Client: The target is a dinitrogenase iron-molybdenum cofactor biosynthesis domain-containing protein from Methanomassiliicoccales, possibly a single domain of it: MEADKPRMTLDGYYHWISVNGERYEMDVIIHRDGSVTERFEELSIPYKYGFHIPLSEAELDFLKQEKPKKVIIGCGYKGMMDLTLGAKEFMKSFDYVAKTTQDAIQIINEGKEQDFVAIMHVKC

The starting design is an antibody Fv, numbered sequentially along each chain: VH: QVQLVESGGVVVQPGGSLRLSCAASGFTLDGGSMHWVRQAPGKGLEWVSLIVLLVDATHYSDSVKGRFTISRDNSKNSLYLQMNSLRTEDTALYYCAKTPPYSPSGGGFHAWGQGTLVTVSS VL: QSVLTQPPSASGTPGQRVTISCSGSSANIGYASVNWYQHLPGTAPKLLIYSNNKRPSGVPDRFSGSKSGTSASLAISGLQSEDEADYYCAAWDEDGTLVFGGGTKLTVL

Here is the predicted structure of the unmutated complex.
Amino acid sequence: MEADKPRMTLDGYYHWISVNGERYEMDVIIHRDGSVTERFEELSIPYKYGFHIPLSEAELDFLKQEKPKKVIIGCGYKGMMDLTLGAKEFMKSFDYVAKTTQDAIQIINEGKEQDFVAIMHVKC
Amino acid sequence: QVQLVESGGVVVQPGGSLRLSCAASGFTLDGGSMHWVRQAPGKGLEWVSLIVLLVDATHYSDSVKGRFTISRDNSKNSLYLQMNSLRTEDTALYYCAKTPPYSPSGGGFHAWGQGTLVTVSS
Amino acid sequence: QSVLTQPPSASGTPGQRVTISCSGSSANIGYASVNWYQHLPGTAPKLLIYSNNKRPSGVPDRFSGSKSGTSASLAISGLQSEDEADYYCAAWDEDGTLVFGGGTKLTVL
């Protein structure tokens, strides 16, 4: 529950995000310990509505184990990734914010909360 | 059941300003997107603007960018369109429209209002 | 100046099948799903087809949609006099905006 996370500096633009200088050209999870992995996007494919894959509750189980103080969701640089109704219900157990990915980057860079998990969509 | 009711359309002079309202009922402003779509006399439908309700992201057609501002007020369950520097070509019936609650871009406009008429004329 | 191109008019007789085309680009129809709207003057537009080929509840199965590459098509089989209306395709653009076709006036003869 103590988080020894290094200071985070993020940057990004459509199609990519940089975390502490390392560039990622796909959606990522920034874990509570500062490590970065690919988003579990394939688990949300069955929830696709139209041409866009949402963030579904199927992707969120890892949060039960990490138990971050805050969850930050970057919903794309155009804001087009929504949460499924099941994901919104799942997230009621967490203190979370959903923002455009640029705004989520700014929140993380401001550094007011260091105990967080972020899920960052890097396309629309 | 979802309902949308527009209001505020009047006759205004070129260069003037006007704010349109869209009162929503049957849902909260927390998912999907809301849009303004207009139809000028004798013309087709033209998309004007949107707001993504989860994150407040806004987008505008090139024809209105810089002059129009879309916004919402959750306490009144309402969407607004602030129209500045009005031109005669802005004369149209203005509709408010909504996508499904978890689909800002994929589900189409399942709900529409009946429209409010804006006339920009000297 | 419509980004999506539709024929300005179409016609058929009752019982016939009519198609309405919608031509776009890789940035819109090639990128995103196509929706179709029916618009009877004096009423609000009505969603007819979403996600290229799906019908909302209450839309008869004689309406169907398809998409191939950067083009889309609306088909109306078993044409009825009540189908006389304006029809619009719409698609998202990858820039986060939405575009409509210019509309097709369908006349039932």
């Amino acid at each position: 529950m103590e988080a020894d996370k290094p200071r985070m500096t993020l940057d990004g633009y459509y199609h990519w995000i940089s975390v502490n200088g390392e560039r990622y050209e796909m959606d990522v999870i920034i874990h509570r310990d500062g490590s970065v992995t690919e988003r579990f996007e394939e688990l949300s494919i069955p929830y696709k509505y139209g041409f866009h894959i949402p963030l579904s509750e199927a992707e969120l189980d890892f949060l039960k184990q990490e138990k971050p103080k805050k969850v930050i969701i970057g919903c794309g640089y155009k804001g087009m990734m929504d949460l499924t109704l099941g994901a919104k219900e799942f997230m009621k157990s967490f203190d979370y914010v959903a923002k455009t990915t640029q705004d989520a980057i700014q929140i993380i860079n401001e550094g007011k909360e260091q105990d967080f998990v972020a899920i960052m969509h890097v396309k629309c | 059941q979802v309902q949308l009711v527009e209001s505020g359309g009047v006759v205004v002079q070129p260069g003037g300003s006007l704010r349109l309202s869209c009162a929503a009922s049957g849902f909260t402003l927390d998912g999907g997107s809301m849009h303004w779509v207009r139809q000028a006399p004798g013309k087709g439908l033209e998309w004007v603007s949107l707001i993504v309700l989860l994150v407040d992201a806004t987008h505008y057609s090139d024809s209105v960018k810089g002059r129009f501002t879309i916004s919402r007020d959750n306490s009144k369950n309402s969407l607004y369109l602030q129209m500045n520097s009005l031109r005669t070509e802005d004369t149209a019936l203005y509709y408010c429209a909504k996508t499904p609650p978890y689909s800002p871009s994929g589900g189409g406009f399942h709900a529409w209002g009946q429209g409010t008429l804006v006339t920009v004329s000297s | 100046q419509s980004v999506l191109t539709q024929p300005p008019s179409a016609s058929g007789t009752p019982g016939q099948r009519v198609t309405i085309s919608c031509s776009g680009s890789s940035a819109n129809i090639g990128y995103a799903s196509v929706n179709w709207y029916q618009h009877l003057p004096g009423t609000a537009p009505k969603l007819l087809i979403y996600s290229n080929n799906k019908r909302p509840s209450g839309v008869p199965d004689r309406f169907s949609g398809s998409k191939s590459g950067t083009s889309a098509s609306l088909a109306i089989s078993g044409l009825q006099s009540e189908d006389e209306a304006d029809y619009y395709c719409a698609a998202w653009d990858e820039d986060g905006t939405l575009v409509f076709g210019g509309g097709t006036k369908l006349t039932v003869l």

How does it sit?

Consultant: All structures and binding effects here are computational predictions, with no experimental measurements behind them. The Fv lies mainly across two target stretches, Tyr49 to Phe51 and Lys78 to Leu85. Heavy CDR-H1 hydrogen bonds to target Asp82 and Lys88, CDR-H2 covers target Met80 and reaches the strand at Ala98, and CDR-H3 spans both stretches. The light chain gathers around target Phe51. Each variant is compared with the template, meaning the best design so far.

Client: Heavy Asp30 makes a backbone hydrogen bond to target Lys88. If Asp30Phe is the only difference, does binding stay the same?

Consultant: No, it is predicted to decrease. Phenylalanine finds no lasting partner and the bond disappears. Since that bond involves backbone, the edit may disturb the loop's local shape.

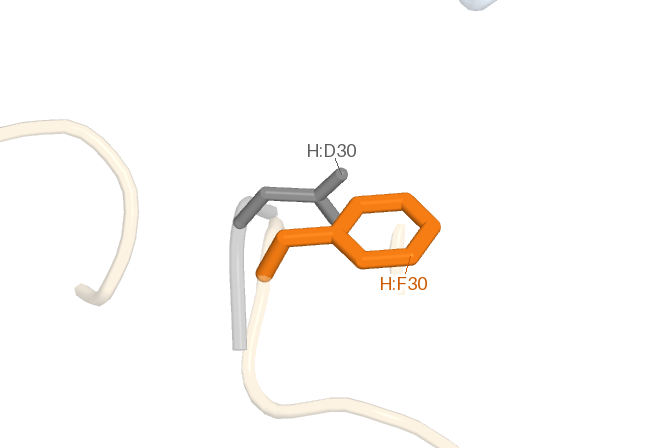
Heavy Asp30Phe, with the old side chain gray and the new one orange; target residues, blue in these close-ups, are too distant to appear here. Throughout, dashed lines are the polar contacts of just the one model drawn; a bond that most other predictions lack is treated as absent in the text.

Client: Light Trp92 rests against target Phe51 and Met80. What is the net effect of Trp92Phe?

Consultant: A predicted gain, so this becomes the template. Phenylalanine keeps both contacts, and heavy Ser105 now reaches target Met80. The smaller ring probably lets its neighbours settle closer around this hydrophobic patch.

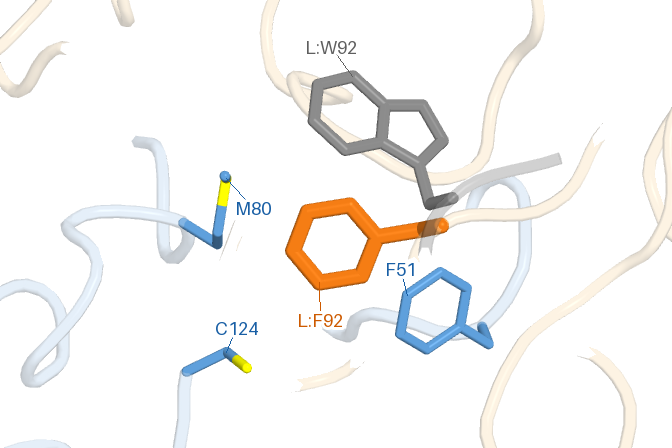
Light Trp92Phe with target Phe51, Met80 and Cys124.

Client: Light Asp95 only grazes target Lys78. Tell me whether Asp95Glu gains or loses affinity.

Consultant: Neither; predicted affinity is about the same, and the template stays. The longer side chain forms a salt bridge with the lysine, but such a pairing may barely repay the cost of displacing water.

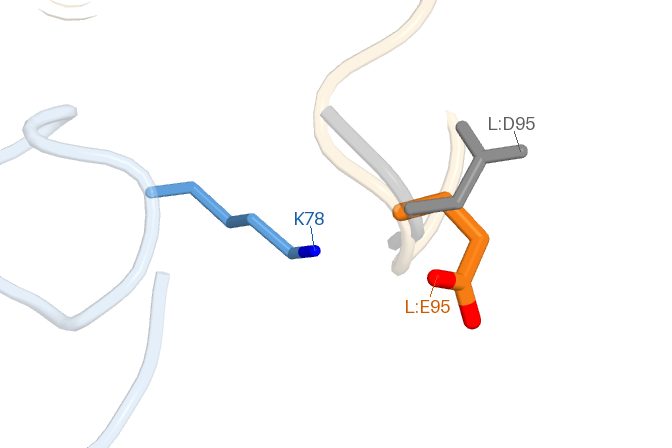
Light Asp95Glu with target Lys78.

Client: Heavy Ser103 lies against target Tyr49 and hydrogen bonds to its backbone. How does Ser103Asp rank against the template?

Consultant: Above it in predicted binding, and the edit is carried forward. Aspartate stays against Tyr49 but bonds to the backbone of target Gly50, while light Ser51 loses its bond there. A carboxylate is a strong acceptor for backbone NH groups, which may explain why it suits this loop.

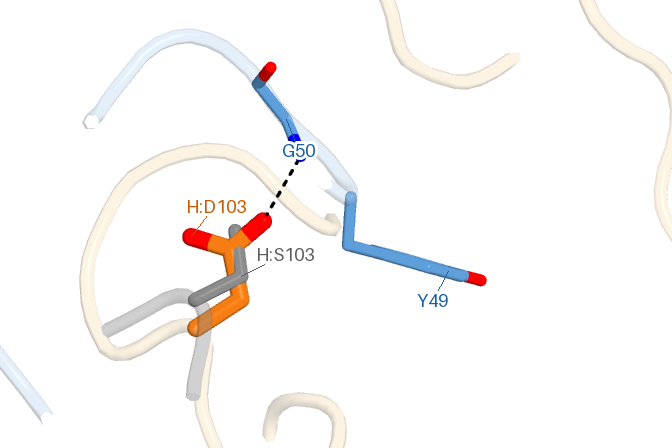
Heavy Ser103Asp with target Tyr49 and Gly50.

Client: Heavy Leu50 contacts target Met80. Evaluate Leu50Gly: better, worse or equivalent?

Consultant: A far worse binder, by prediction. Glycine has no side chain to meet the methionine, and light Phe92 also loses target Phe51. The resulting cavity likely loosens the surrounding hydrophobic cluster.

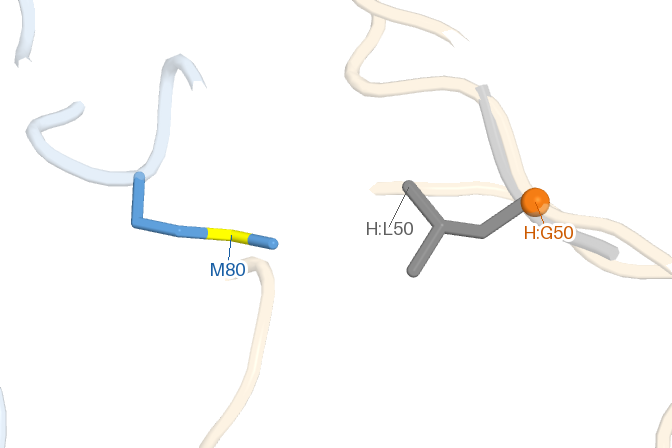
Heavy Leu50Gly with target Met80.

Client: Take heavy Gly31Leu, Gly32Ile and Tyr102Trp with light Tyr31Trp. In the template, heavy Gly31 skims target Asp82 and Lys88, Gly32 makes a backbone hydrogen bond to Asp82, and Tyr102 lies against Asp82 and Thr84. Light Tyr31 meets target Phe51. Does binding hold steady?

Consultant: No, it is predicted to fall sharply. Heavy Leu31 reaches target Leu85 and Lys88, and light Trp31 adds target His52 and Cys124. However, heavy Ile32 loses its bond, Trp102 only brushes target Tyr49, and heavy Leu50 and Val52 leave target Met80. Heavy Asp30 trades its backbone bond for a salt bridge. The added bulk may unseat the Fv, though no single edit can be blamed.

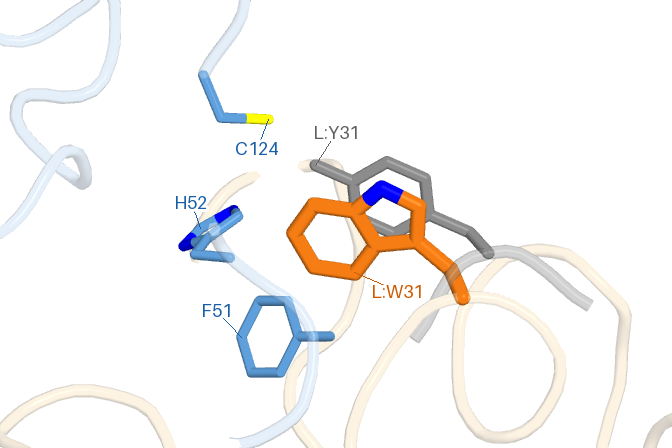
Light Tyr31Trp with target Phe51, His52 and Cys124.

Client: Heavy Leu54 sits against target Asp82 and Ala98. What does Leu54Met do to binding overall?

Consultant: It gives a predicted net loss. Methionine keeps both contacts and adds target Leu83, so the contacts alone don't explain it. Perhaps branched leucine fits the space better than a more flexible chain.

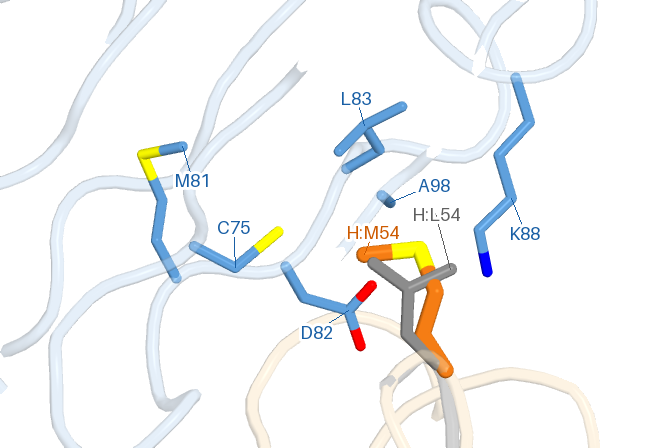
Heavy Leu54Met among target residues including Asp82, Leu83 and Ala98.

Client: Heavy Tyr102 leans on target Asp82 and Thr84. Does Tyr102Phe gain or lose affinity?

Consultant: Predicted affinity is essentially unchanged, so tyrosine stays. Phenylalanine keeps both contacts, suggesting that the ring does the work and the hydroxyl adds little.

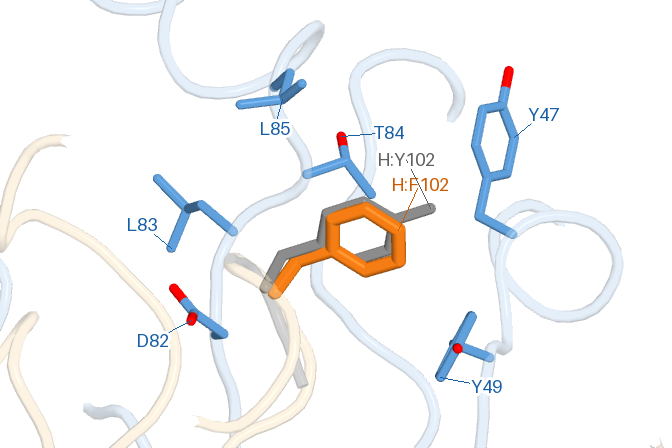
Heavy Tyr102Phe among target residues including Tyr49, Asp82 and Thr84.

Client: Light Gly96 is at the fringe of target Lys78 and Met80. Where does Gly96Asp rank?

Consultant: Below the template in predicted binding. Aspartate contacts both and forms a salt bridge with Lys78, but light Phe92 loses target Met80 and heavy Val55 loses target Ala98. A side chain here probably crowds the hydrophobic contacts.

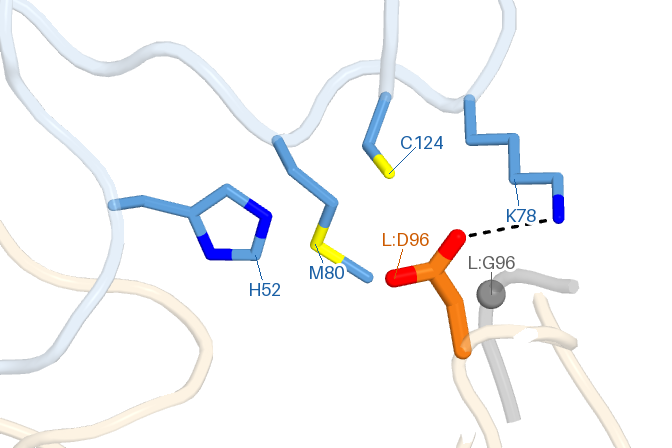
Light Gly96Asp among target residues including Lys78 and Met80.

Client: Return to heavy Leu54, against target Asp82 and Ala98. Is Leu54Gly better, worse or equivalent?

Consultant: Much worse, as modelled. Glycine hardly reaches either residue, and light Phe92 loses target Phe51. Together with the methionine result, this suggests the site needs filling and that shape matters too.

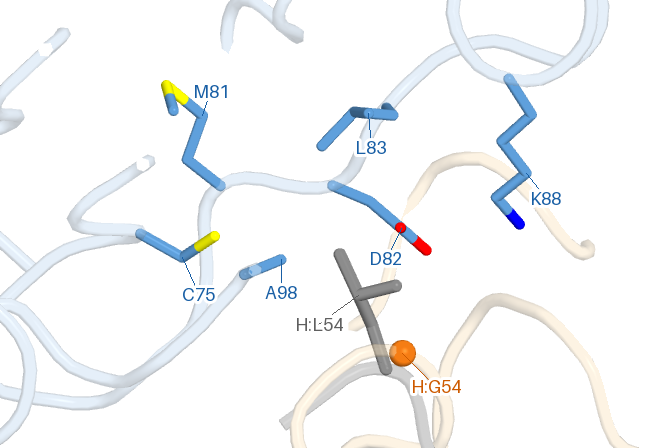
Heavy Leu54Gly among target residues including Asp82, Leu83 and Ala98.

Client: Consider heavy Asp30Trp, Val55Leu and Gly106Ala with light Tyr31Asn. Heavy Asp30 has its backbone bond to target Lys88; Val55 nestles among target Cys75, Gly79, Ala98 and Lys99; and Gly106 skirts target Gly50 and Phe51. Light Tyr31 meets that same Phe51. Would binding remain the same?

Consultant: No, a large decrease is predicted, and the Fv shifts. Heavy Trp30 lies against target Leu85 and Lys88, Leu55 keeps only Cys75 and Lys99, and Ala106 has no stable partner. Light Asn31 still meets Phe51. Heavy Val52 and Ala57 gain contacts, but heavy Leu50 loses target Met80, Leu54 loses Ala98, and His59 loses its bond to the Lys78 backbone. CDR-H2 seems dislodged, by which edit is unclear.

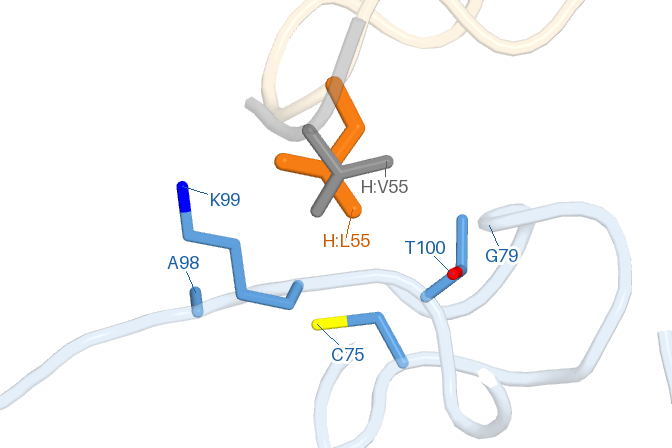
Heavy Val55Leu with target Cys75, Gly79, Ala98, Lys99 and Thr100.

Client: What is the net effect of heavy Asp103Tyr with light Ser51Arg, Phe92Tyr and Gly96Val? Heavy Asp103 contacts target Tyr49 and bonds to the Gly50 backbone, and light Ser51 grazes both. Light Phe92 meets target Phe51 and Met80, while light Gly96 borders target Lys78 and Met80.

Consultant: A large predicted loss. Heavy Tyr103 and light Arg51 touch Tyr49, light Val96 touches Lys78 and Met80, and heavy Tyr102 gains target Leu85. But the Gly50 bond goes, light Tyr92 has no lasting contact, and heavy Leu50, Pro100 and Ser105 lose Met80, Tyr49 and Phe51 respectively. All four side chains grow, so collective crowding is plausible.

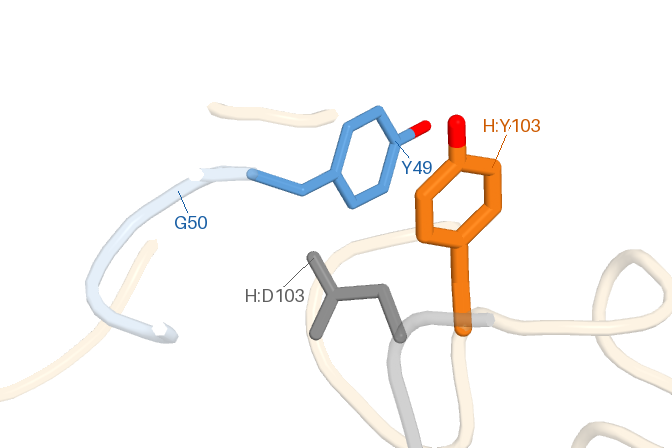
Heavy Asp103Tyr with target Tyr49 and Gly50.

Client: Tell me whether heavy Val52Leu, Pro100Ala, Pro101Lys and Gly106Phe together gain or lose affinity. Val52 contacts target Met80 and Pro100 target Tyr49. Pro101 is marginally near target Asp82 and Lys88, as Gly106 is near target Gly50 and Phe51.

Consultant: The variant loses a great deal of predicted affinity. No reliable binding arrangement emerges, so new contacts can't be described. Replacing two prolines and a glycine could reshape CDR-H3, but that is conjecture.

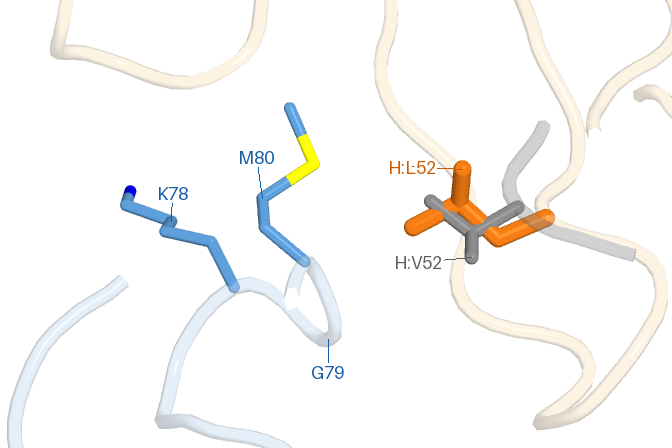
Heavy Val52Leu with target Lys78, Gly79 and Met80.

Client: Heavy Pro101 makes only that glancing contact with target Asp82 and Lys88. How does Pro101Ser alone rank?

Consultant: Its predicted binding falls below the template's. Serine is just as peripheral, so the contacts offer no explanation. A small polar residue may support the loop less well.

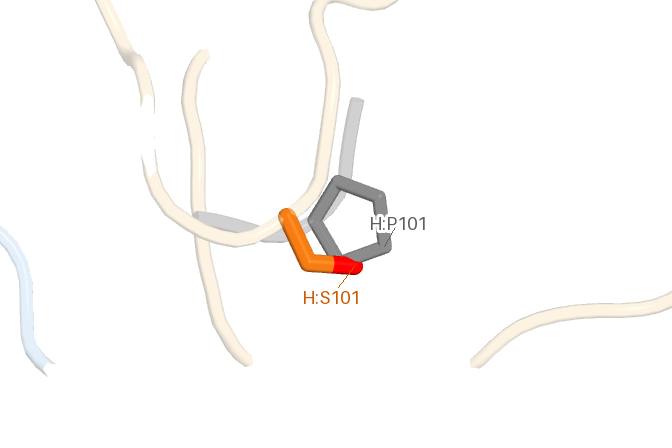
Heavy Pro101Ser, with no target residue near enough to be drawn.

Client: Evaluate heavy Gly31Asn and Pro101Leu with light Tyr31Phe and Asp93Met. Heavy Gly31 and Pro101 both skim target Asp82 and Lys88, light Tyr31 meets target Phe51, and light Asp93 has no regular partner.

Consultant: A better binder by prediction, and all four edits are kept. Heavy Asn31 hydrogen bonds to target Asp82, Lys88 and the Leu83 backbone. Light Phe31 keeps Phe51 and adds target Cys124. Heavy Leu101 stays peripheral and light Met93 makes no lasting contact. Heavy Leu54 and Tyr102 gain target Leu83, and Tyr102 bonds to the Leu85 backbone, although heavy Ser105 and light Ser33 lose Phe51. Asparagine both donates and accepts hydrogen bonds, which plausibly suits this polar patch, but no edit's share is isolated.

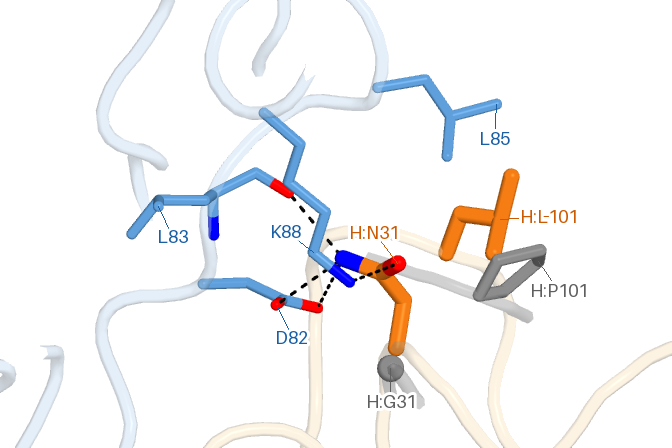
Heavy Gly31Asn and Pro101Leu with target Asp82, Leu83, Leu85 and Lys88.

Client: Which design is best overall?

Consultant: That one, carrying heavy Gly31Asn, Pro101Leu and Ser103Asp with light Tyr31Phe, Trp92Phe and Asp93Met. It is predicted to bind far better than the start, with a confidently modelled interface. Its sequence is: VH: QVQLVESGGVVVQPGGSLRLSCAASGFTLDNGSMHWVRQAPGKGLEWVSLIVLLVDATHYSDSVKGRFTISRDNSKNSLYLQMNSLRTEDTALYYCAKTPLYDPSGGGFHAWGQGTLVTVSS VL: QSVLTQPPSASGTPGQRVTISCSGSSANIGFASVNWYQHLPGTAPKLLIYSNNKRPSGVPDRFSGSKSGTSASLAISGLQSEDEADYYCAAFMEDGTLVFGGGTKLTVL

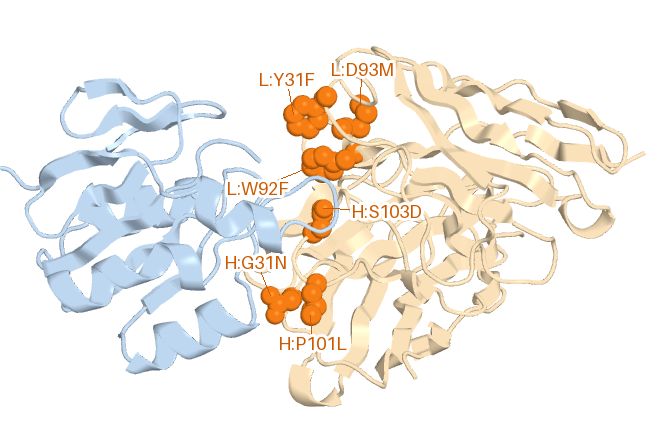
The whole final complex, with the target pale blue, the binder pale orange and side chains that differ from the start as orange spheres.

Client: So what does this target want from a binder?

Consultant: The predictions favor closely fitted hydrophobic side chains: heavy Leu50 and Val52 on target Met80, and heavy Leu54 and Val55 beside target Ala98. Light 92 does better with phenylalanine than tryptophan, and in the final model it meets target His52, Met80 and Cys124 while light Phe31 covers Phe51. At heavy 102, tyrosine and phenylalanine serve about equally.

They also favor short polar residues that can reach the target's backbone: heavy Asp103 along Gly50 to His52 and, less certainly, heavy Asn31 by Asp82 and Leu83. Heavy Asp30 and Gly32 supply backbone bonds worth preserving.

The predictions argue against hollowing out heavy 50 or 54, methionine at heavy 54, phenylalanine at heavy 30, serine at heavy 101, filling light Gly96, or adding bulk at several sites at once. Salt bridges to target Lys78 bring no predicted gain, and every variant that loses a hydrophobic contact with target Met80 fares worse.